# Reading a Mixed Surface: A Minibinder on an Oyster-Family C-Type Lectin Domain

The surface covered here has two characters. One part is the beginning of the target chain, a strand whose exposed backbone can pair with a partner. The other is a helix beside it, lined with greasy and aromatic side chains and a few small polar ones. A binder must satisfy both at once. The target is a C-type lectin domain-containing protein from Ostreidae, and the binder is a 74-residue helical minibinder. All the structures and binding effects described below were computed by structure-based prediction; none was measured.

Target sequence: MCYHLNTIELIAVDAIARCQSEHPNSRLLLIDSDEIYNFAVSIIDTFNTGPIYLQGTRSGPNFIDDDGQVITYFNWDAGEPGSGTYLRTDTSSRLQEASSGGGAYKFICRLY

Starting binder sequence: MKPNPTVEEFEEFLKEKFPEQFKEAKKILEKFLKLFKEGKLTKEELKKILKEFYDLLGGSLYGFQFMYNYIKNN

Predicted starting complex, target first:
């Protein structure tokens, strides 16, 4: 698996576009298991990234991945999800929150 | 690269994917393995090694992925 940590901070839509510009099949990291979650947290801690954007966009009552599949794995922070349409890690807890996508954050692209 | 390669498999991957950087990548890998085996791999030294791989390999996380899994499995 190919992972690329982007240290440039971008708003959600630009981070998504940046992954695709690296390769047509490159997407924001999808956290779909404890294993991938722990890997992401280790990257955040090692590189002191702050929050990172994740794959997932709100569609009706659900978040969907880039293949249109409903995302069922989450590590929600307290009170989440809120009203945001994108997903990111939380600043202090490494847990997940729904984001407006307007903040500029780092991100991991994974070649799928 | 396999999700959990052996040291030899990772070296072959580095040689194939990063031929110009391979000699330096191998030196970094050997430093990691030595410190780990000797019980001298501190959190701060690990971060330095991971960052060296990150910089050498163009922002890719292949070194991170290998060492994270190696530590977990050994």
């Amino acid at each position: 698996m190919c992972y690329h940590l982007n240290t440039i901070e971008l708003i959600a839509v630009d981070a998504i576009a940046r992954c695709q510009s690296e390769h047509p099949n490159s997407r924001l990291l999808l956290i779909d298991s404890d294993e991938i979650y722990n890997f992401a947290v280790s990257i955040i801690d090692t590189f002191n990234t702050g929050p990172i954007y994740l794959q997932g966009t709100r569609s009706g009552p659900n978040f969907i991945d880039d293949d249109g599949q409903v995302i069922t794995y989450f590590n929600w922070d307290a009170g989440e999800p809120g009203s945001g349409t994108y997903l990111r890690t939380d600043t202090s807890s490494r847990l997940q929150e729904a984001s407006s996508g307007g903040g500029a954050y780092k991100f991991i692209c994974r070649l799928y | 690269m396999k999700p959990n390669p052996t040291v030899e498999e990772f070296e072959e991957f580095l040689k194939e994917k990063f031929p110009e950087q391979f000699k330096e990548a191998k030196k970094i890998l050997e430093k990691f393995l030595k410190l780990f085996k000797e019980g001298k791999l501190t959190k701060e030294e690990l971060k330095k090694i991971l960052k060296e791989f990150y910089d050498l390999l163009g922002g890719s996380l292949y070194g991170f992925q290998f060492m994270y899994n190696y530590i977990k499995n050994n």

In the starting design, the binder's third and fourth helices and the loop between them did most of the work. Binder Gly59 and Leu61 paired through their backbones with target Leu5 and Tyr3. Binder Phe64 sat over target Phe39, Ser42, Ile43, Thr46 and Phe47, while Tyr54, Gln65 and Tyr68 filled in around it. Each candidate below was compared with the parent, the best design up to that point.

## Tyr54→Arg + Gln65→Tyr

In the parent, binder Tyr54 on helix 3 packed against target Leu5 and Phe47, and its side chain hydrogen-bonded to the backbone of Leu5. Gln65, on helix 4, lay against target Tyr3 and Phe39. The first candidate replaced both.

Its predicted affinity was far lower, and the parent was kept. The model found no dependable placement, so no new contacts can be read. One likely factor is that arginine put a charge where an aromatic ring had rested on greasy neighbors, but the two swaps cannot be separated.

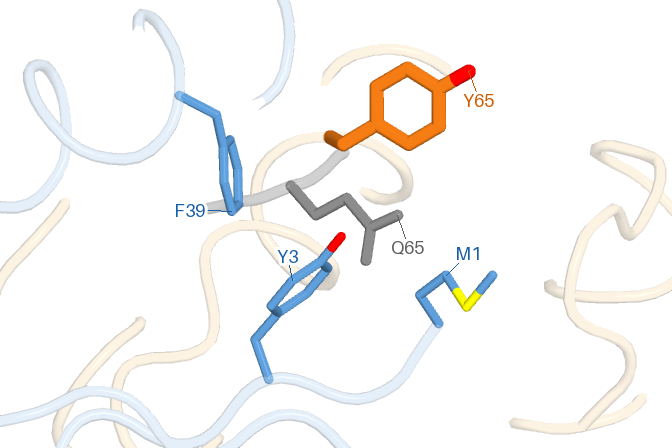
Close-up of Gln65→Tyr laid onto the parent's pose, with target Met1, Tyr3 and Phe39; the old side chain is gray, the new one orange and the target's residues blue. Dashes in these pictures mark polar contacts in a single prediction; only those that persist from model to model count as bonds in the text.

## Lys47→Leu + Leu61→Tyr

Binder Lys47 packed on target Thr46 from helix 3. Leu61, at the start of helix 4, paired by backbone with target Tyr3, and its side chain nestled among Tyr3, Leu5, Ile43 and Phe47.

This pair also left predicted affinity far lower, and the parent stood. The complex could not be placed with confidence. Tyrosine is much larger than leucine, and it may have been too big for that site, though the loss of Lys47's charge came along with it.

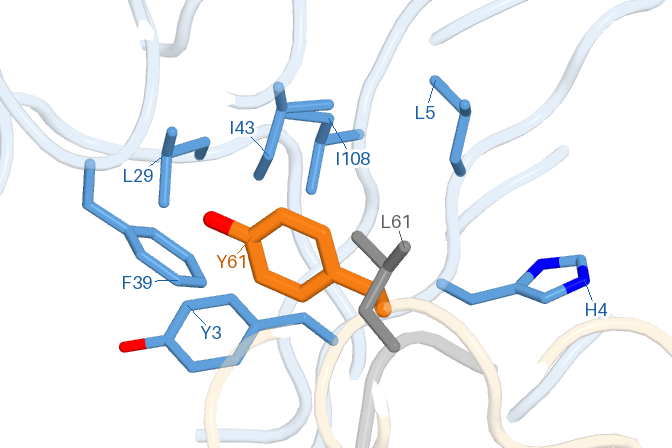
Close-up of Leu61→Tyr laid onto the parent's pose, with target Tyr3, His4, Leu5, Leu29, Phe39, Ile43 and Ile108.

## Lys47→Arg + Leu61→His

The same two positions changed again. Here arginine kept the positive charge at 47, and histidine brought a polar ring to 61, where leucine had touched target Tyr3, Leu5, Ile43 and Phe47.

Far lower predicted affinity was the result, with no change of parent. The model again gave no reliable pose. Histidine's polarity probably suited the greasy surroundings poorly, but the arginine's share is unknown.

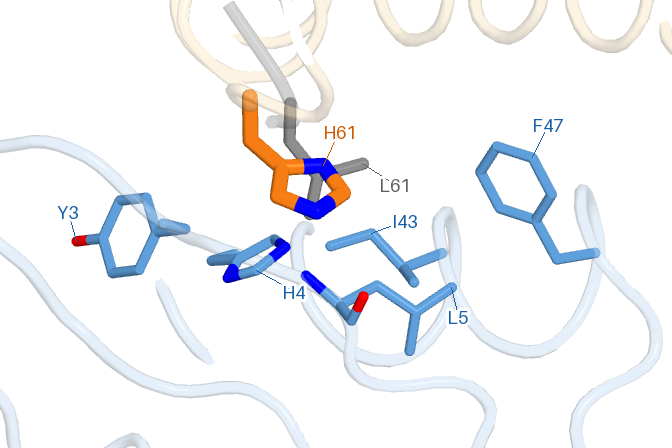
Close-up of Leu61→His, with target Tyr3, His4, Leu5, Ile43 and Phe47.

## Gly59→Leu + Phe64→Gln

Binder Gly59, in the loop before helix 4, shared a backbone hydrogen bond with target Leu5. Phe64 covered the target helix, touching Phe39, Ser42, Ile43, Thr46 and Phe47.

Predicted affinity was far lower, so the parent carried on. No trustworthy arrangement emerged. Glutamine offers a polar amide in place of a broad aromatic face, and leucine adds bulk where glycine had no side chain; either could plausibly have hurt.

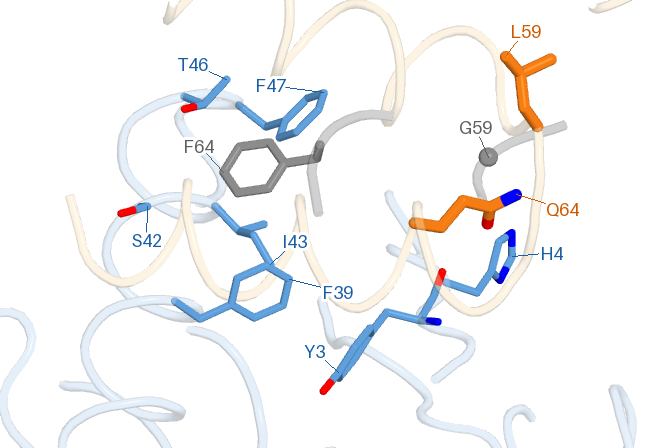
Close-up of Phe64→Gln and Gly59→Leu laid onto the parent's pose, with target Tyr3, His4, Phe39, Ser42, Ile43, Thr46 and Phe47.

## Lys48→Glu + Lys51→Arg + Phe64→Tyr

Three swaps came together. Binder Lys48 had no steady contact with the target, Lys51 packed on target Phe47, and Phe64 held its place over the target helix. Glutamate reversed a charge, arginine preserved one, and tyrosine added a hydroxyl to the ring.

Predicted affinity was far lower, and the parent remained. The model could not settle the complex, and nothing in the contacts shows which of the three was responsible.

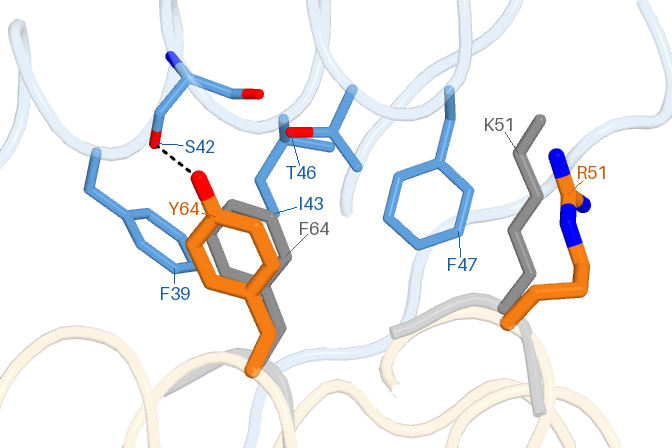
Close-up of Phe64→Tyr and Lys51→Arg, with target Phe39, Ser42, Ile43, Thr46 and Phe47.

## Leu61→Ala + Tyr68→Phe

Leu61 kept its backbone pairing with target Tyr3 and its greasy contacts in the parent. Farther along helix 4, Tyr68 packed on target Phe39 and Ser42. This candidate shortened the first side chain and removed the hydroxyl from the second.

It too had far lower predicted affinity and was not carried forward. A confident pose was missing once more. Alanine is greasy but small, so it probably filled too little of the space leucine had occupied; the effect of Phe68 is not isolated.

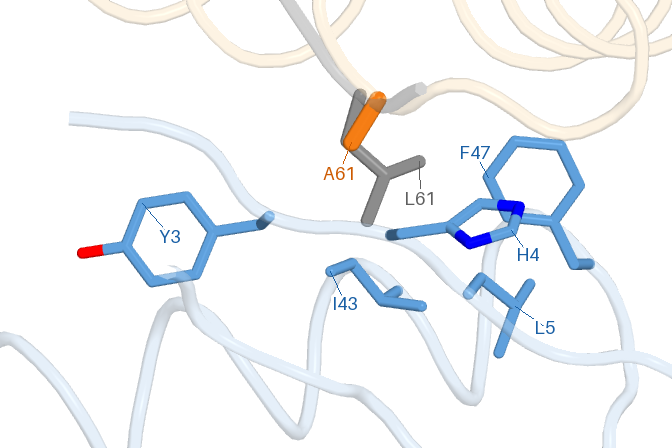
Close-up of Leu61→Ala, with target Tyr3, His4, Leu5, Ile43 and Phe47.

## Ile28→Leu + Tyr62→Phe

Binder Ile28, on helix 2, made no steady contact with the target. Tyr62, on helix 4, packed on target Cys2 near the start of the chain.

Predicted affinity was higher, and this candidate became the parent. Phe62 still packed on Cys2, and Leu28 remained away from the target. Losing a polar hydroxyl may have suited the contact at 62, but the unchanged contact list does not explain the gain or divide it between the swaps.

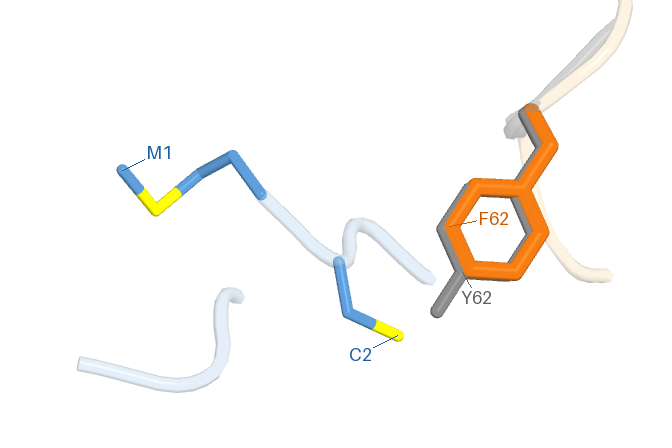
Close-up of Tyr62→Phe, with target Met1 and Cys2.

## Ser60→Phe + Phe64→Val

In the loop, binder Ser60 only grazed target Tyr3 and His4. Phe64 still spanned target Phe39, Ser42, Ile43, Thr46 and Phe47. One swap introduced a large ring, and the other removed one.

Predicted affinity was far lower, leaving the parent in place. The predicted complex was too uncertain to interpret. Valine is greasy but much smaller than phenylalanine, so lost coverage of the target helix is a reasonable suspicion, with Phe60 as a possible second cause.

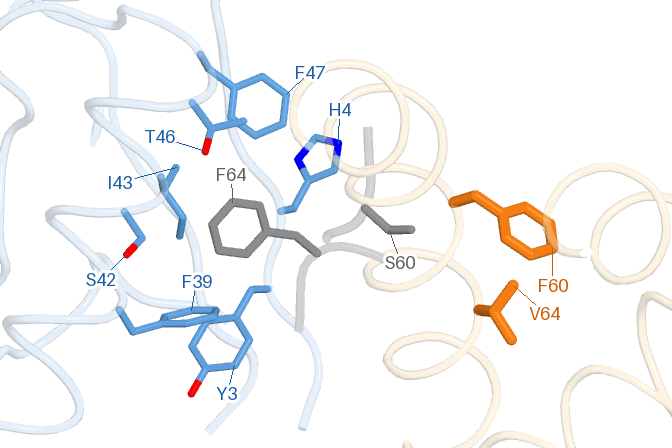
Close-up of Phe64→Val and Ser60→Phe laid onto the parent's pose, with target Tyr3, His4, Phe39, Ser42, Ile43, Thr46 and Phe47.

## Lys47→Arg + Leu61→Trp

In this parent, the side chain of binder Lys47 hydrogen-bonded to the backbone of target Asp45 as well as packing on Thr46. Leu61 kept its earlier contacts. Arginine now joined tryptophan, the largest of the natural side chains.

The candidate was rejected, its predicted affinity far lower. No pose could be relied on. Tryptophan's size probably counted against it at 61, although Arg47 changed at the same time.

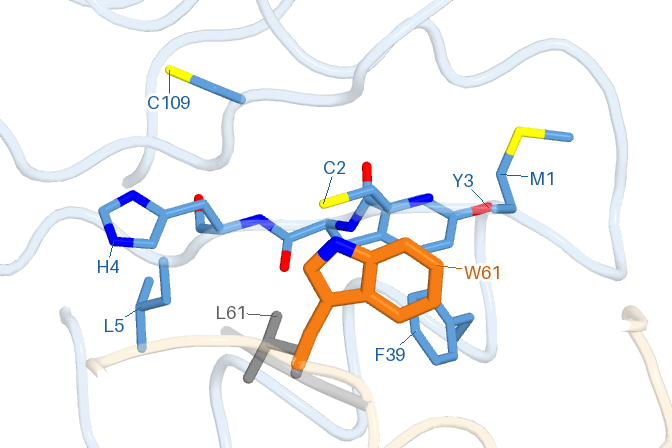
Close-up of Leu61→Trp laid onto the parent's pose, with target Met1, Cys2, Tyr3, His4, Leu5, Phe39 and Cys109.

## Phe62→Gln + Tyr68→Met

Binder Phe62 packed on target Cys2, and Tyr68 on target Phe39 and Ser42. The candidate replaced both rings with flexible side chains, one polar and one greasy.

Predicted affinity was lower, though not drastically so, and the parent was retained. Gln62 still reached Cys2, but Met68 had no steady contact, and neighboring Gln65 lost its packing on Phe39. The weakened hold around Phe39 is a likely contributor, while the effect of Gln62 remains open.

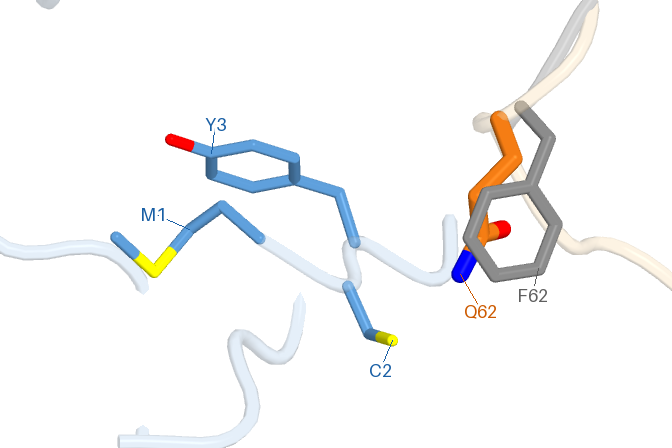
Close-up of Phe62→Gln, with target Met1, Cys2 and Tyr3.

## Lys51→Arg + Ile71→Val

Binder Lys51 packed on target Phe47. Ile71, near the end of helix 4, had no steady contact. Both swaps were conservative, one keeping the charge and the other trimming a greasy side chain.

This candidate had higher predicted affinity and became the parent. Arg51 still packed on Phe47 and gained a side-chain hydrogen bond to the backbone of Thr46. That bond probably helped, even though Gly58's backbone hydrogen bond to target His4 was absent in this model. Val71 stayed clear of the target, and its share is unknown.

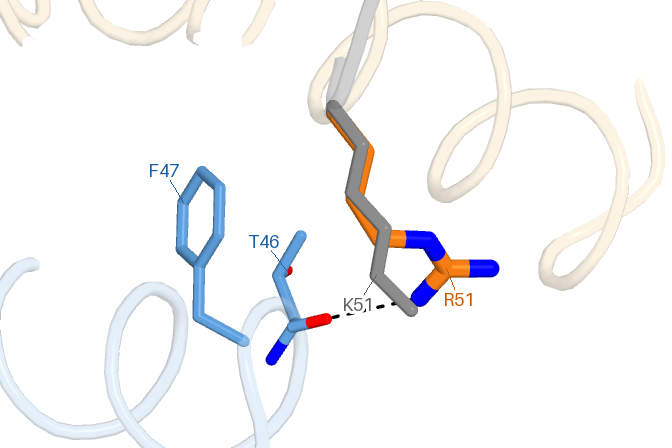
Close-up of Lys51→Arg, with target Thr46 and Phe47.

## Phe64→Tyr + Met67→Leu

Phe64 returned to question, packed as before on target Phe39, Ser42, Ile43, Thr46 and Phe47. Met67, also on helix 4, made no steady contact.

Predicted affinity was higher, and the pair was carried forward. Tyr64 kept every packing contact and added hydrogen bonds to the side chains of Ser42 and Thr46 and to the backbone of Ser42 and Ile43. A ring with a hydroxyl plausibly suits this mixed greasy and polar patch. The same swap had failed earlier alongside Glu48 and Arg51, but in a different parent, so the company it keeps may matter.

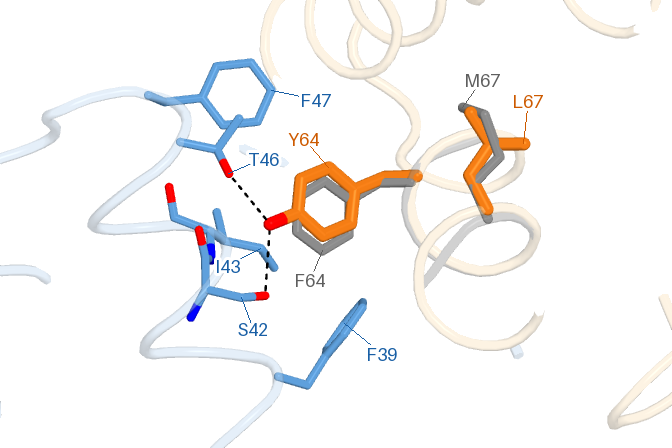
Close-up of Phe64→Tyr and Met67→Leu, with target Phe39, Ser42, Ile43, Thr46 and Phe47.

## Phe13→Glu + Lys17→Met + Leu50→Gln

Binder Phe13 and Lys17, both on helix 1, had no steady contact with the target. Leu50, on helix 3, packed on target Thr46.

Predicted affinity was higher, and all three swaps entered the parent. Yet the contacts hardly account for it: Glu13 touched nothing on the target, Met17 brushed Cys2, and Gln50 made only light contact with Thr46 and Phe47. No single swap can claim the gain.

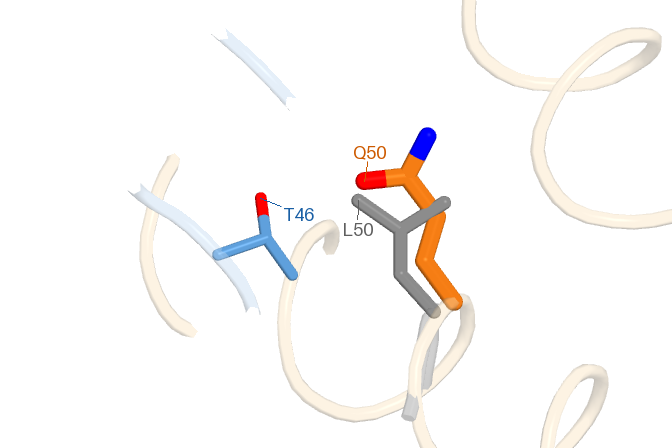
Close-up of Leu50→Gln, with target Thr46.

## Arg51→Met + Leu61→Asp

Arg51 now packed on target Phe47 and hydrogen-bonded to the backbone of Thr46. Leu61 still occupied its greasy site beside Tyr3, Leu5, Ile43 and Phe47. Methionine removed a charge, and aspartate introduced one.

Predicted affinity was far lower, and the parent was unchanged. The model lost any confident placement. A negative charge among greasy side chains is a probable cause, but losing Arg51 may also have contributed.

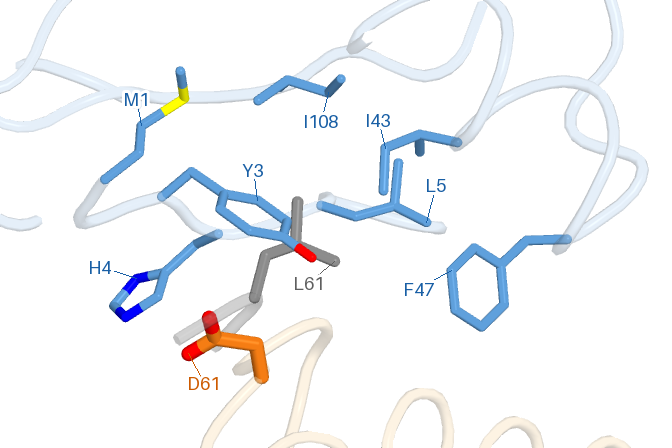
Close-up of Leu61→Asp, with target Met1, Tyr3, His4, Leu5, Ile43, Phe47 and Ile108.

## Gly58→Leu + Gly59→Val

Two neighboring loop glycines changed together. In the parent, the backbone of Gly58 hydrogen-bonded to target His4, and that of Gly59 paired with the backbone of Leu5.

The verdict was far lower predicted affinity, with the parent kept. No dependable pose remained. Glycine is small and unusually flexible, so side chains here may have disturbed the loop's fit against the strand; which position mattered more is unresolved.

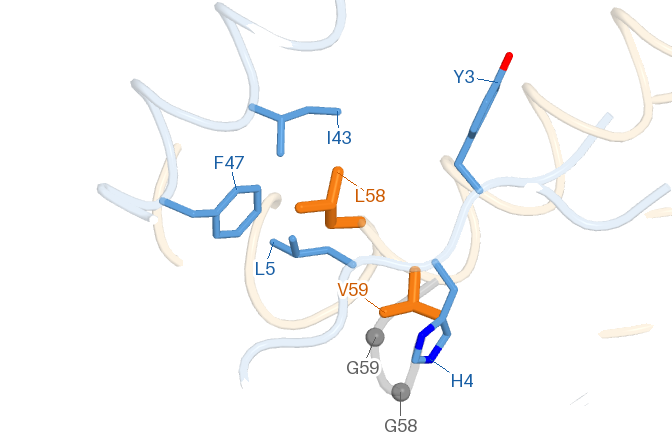
Close-up of Gly59→Val and Gly58→Leu laid onto the parent's pose, with target Tyr3, His4, Leu5, Ile43 and Phe47.

## Tyr64→Ile + Gln65→Leu

Tyr64 carried its broad packing and its hydrogen bonds to target Ser42, Ile43 and Thr46. Next to it, Gln65 packed on target Tyr3 and Phe39. Both became aliphatic.

Predicted affinity was far lower, and the candidate was dropped. Ile64 touched only Phe47 and had lost all the hydrogen bonds, while Leu65 kept its two partners. Leu61 shifted too, leaving Phe47 for Phe39 and Ile108. The loss of the ring and its hydroxyl offers a likely explanation, although Leu65 cannot be cleared.

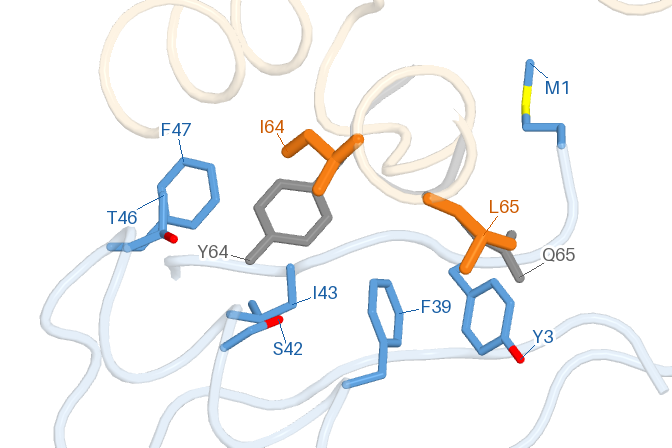
Close-up of Tyr64→Ile and Gln65→Leu, with target Met1, Tyr3, Phe39, Ser42, Ile43, Thr46 and Phe47.

## Gln21→Glu + Gln50→Met

Binder Gln21, on helix 2, had no steady contact. Gln50 lightly touched target Thr46 and Phe47.

Predicted affinity was essentially unchanged, so the parent was retained. Met50 packed more firmly on Thr46, but Glu21 still met nothing. The extra packing evidently brought no net gain in this pair, perhaps because position 50 lies at a tolerant part of the interface.

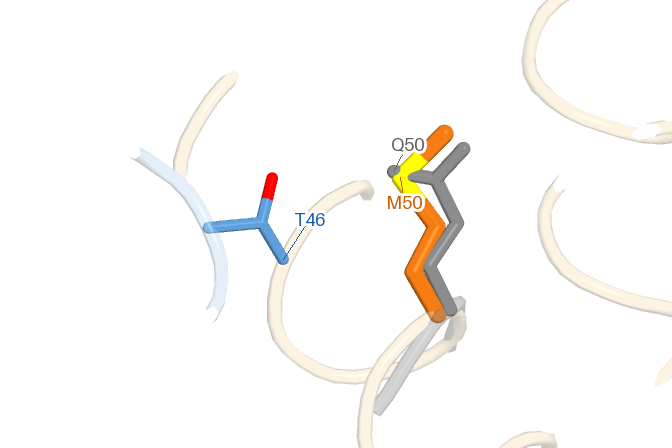
Close-up of Gln50→Met, with target Thr46.

## Lys47→Leu + Gln65→Tyr

Lys47 packed on target Thr46, and Gln65 on target Tyr3 and Phe39. Each had been replaced this way before, but with different partners.

Predicted affinity was far lower, and the parent stayed. Both new side chains kept the old packing partners, while Tyr64 lost its hydrogen bond to the backbone of Ile43. That loss may have contributed, but the contacts do not fully explain so large a drop.

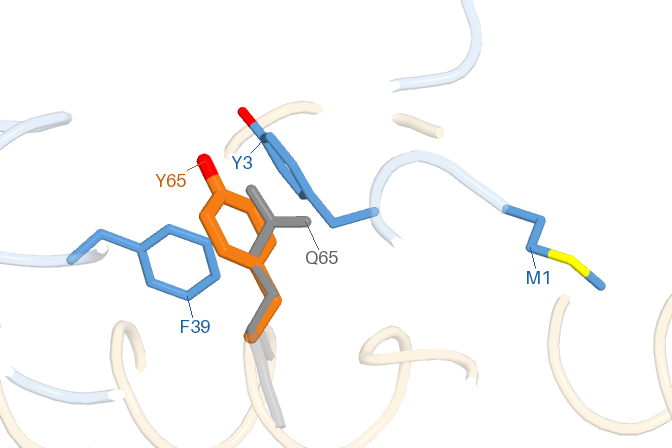
Close-up of Gln65→Tyr, with target Met1, Tyr3 and Phe39.

## The Best Design and What This Target Wants

The best design was the parent established by Phe13→Glu + Lys17→Met + Leu50→Gln, which also carried Leu28, Arg51, Phe62, Tyr64, Leu67 and Val71. Its predicted affinity was far higher than that of the starting design, and its modelled interface was confident.

Final binder sequence: MKPNPTVEEFEEELKEMFPEQFKEAKKLLEKFLKLFKEGKLTKEELKKIQREFYDLLGGSLFGYQFLYNYVKNN

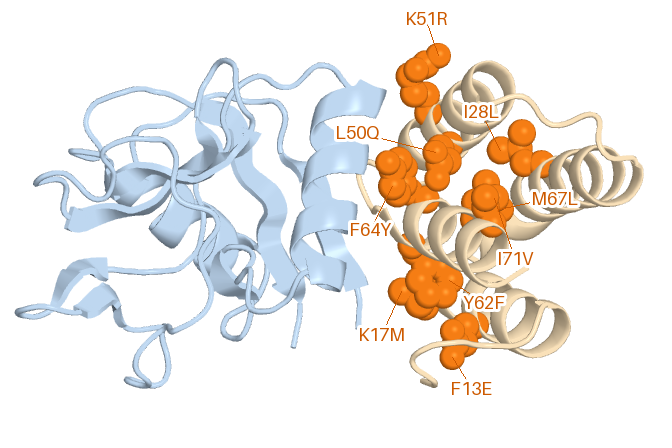
The whole final complex, with the target in pale blue, the binder in pale orange and the side chains that differ from the start as orange spheres.

The predictions favor a binder that pairs with the target's first strand and lays an aromatic side chain across the neighboring helix. At the strand, binder Gly58 and Gly59 bond through their backbones to His4 and Leu5, and the candidates that added side chains there fared far worse. Leucine is the safest choice at 61, among Tyr3, Leu5, Ile43 and Phe47. Alanine, histidine, tyrosine, tryptophan and aspartate all accompanied large losses, though always with another swap.

Over the helix, position 64 favors a large aromatic ring, and tyrosine can add hydrogen bonds around Ser42, Ile43 and Thr46. Glutamine, valine and isoleucine appeared only in much weaker candidates. Arginine at 51 looks useful for packing on Phe47 while bonding to the backbone of Thr46. Tyrosine remains the sensible choice at 54, against Leu5 and Phe47, and at 68, against Phe39 and Ser42, but neither position was tested alone.

Keeping Lys47 and Gln65 is prudent, since every candidate that changed them did far worse; their partners leave the cause uncertain. Position 62, near Cys2, accepted phenylalanine, and position 50 tolerated leucine, glutamine and methionine. Above all, the predictions advise against crowding the glycine loop, placing polar or charged groups at 61, or giving up the aromatic ring at 64. They also show that matching contacts alone do not guarantee matching predicted affinity.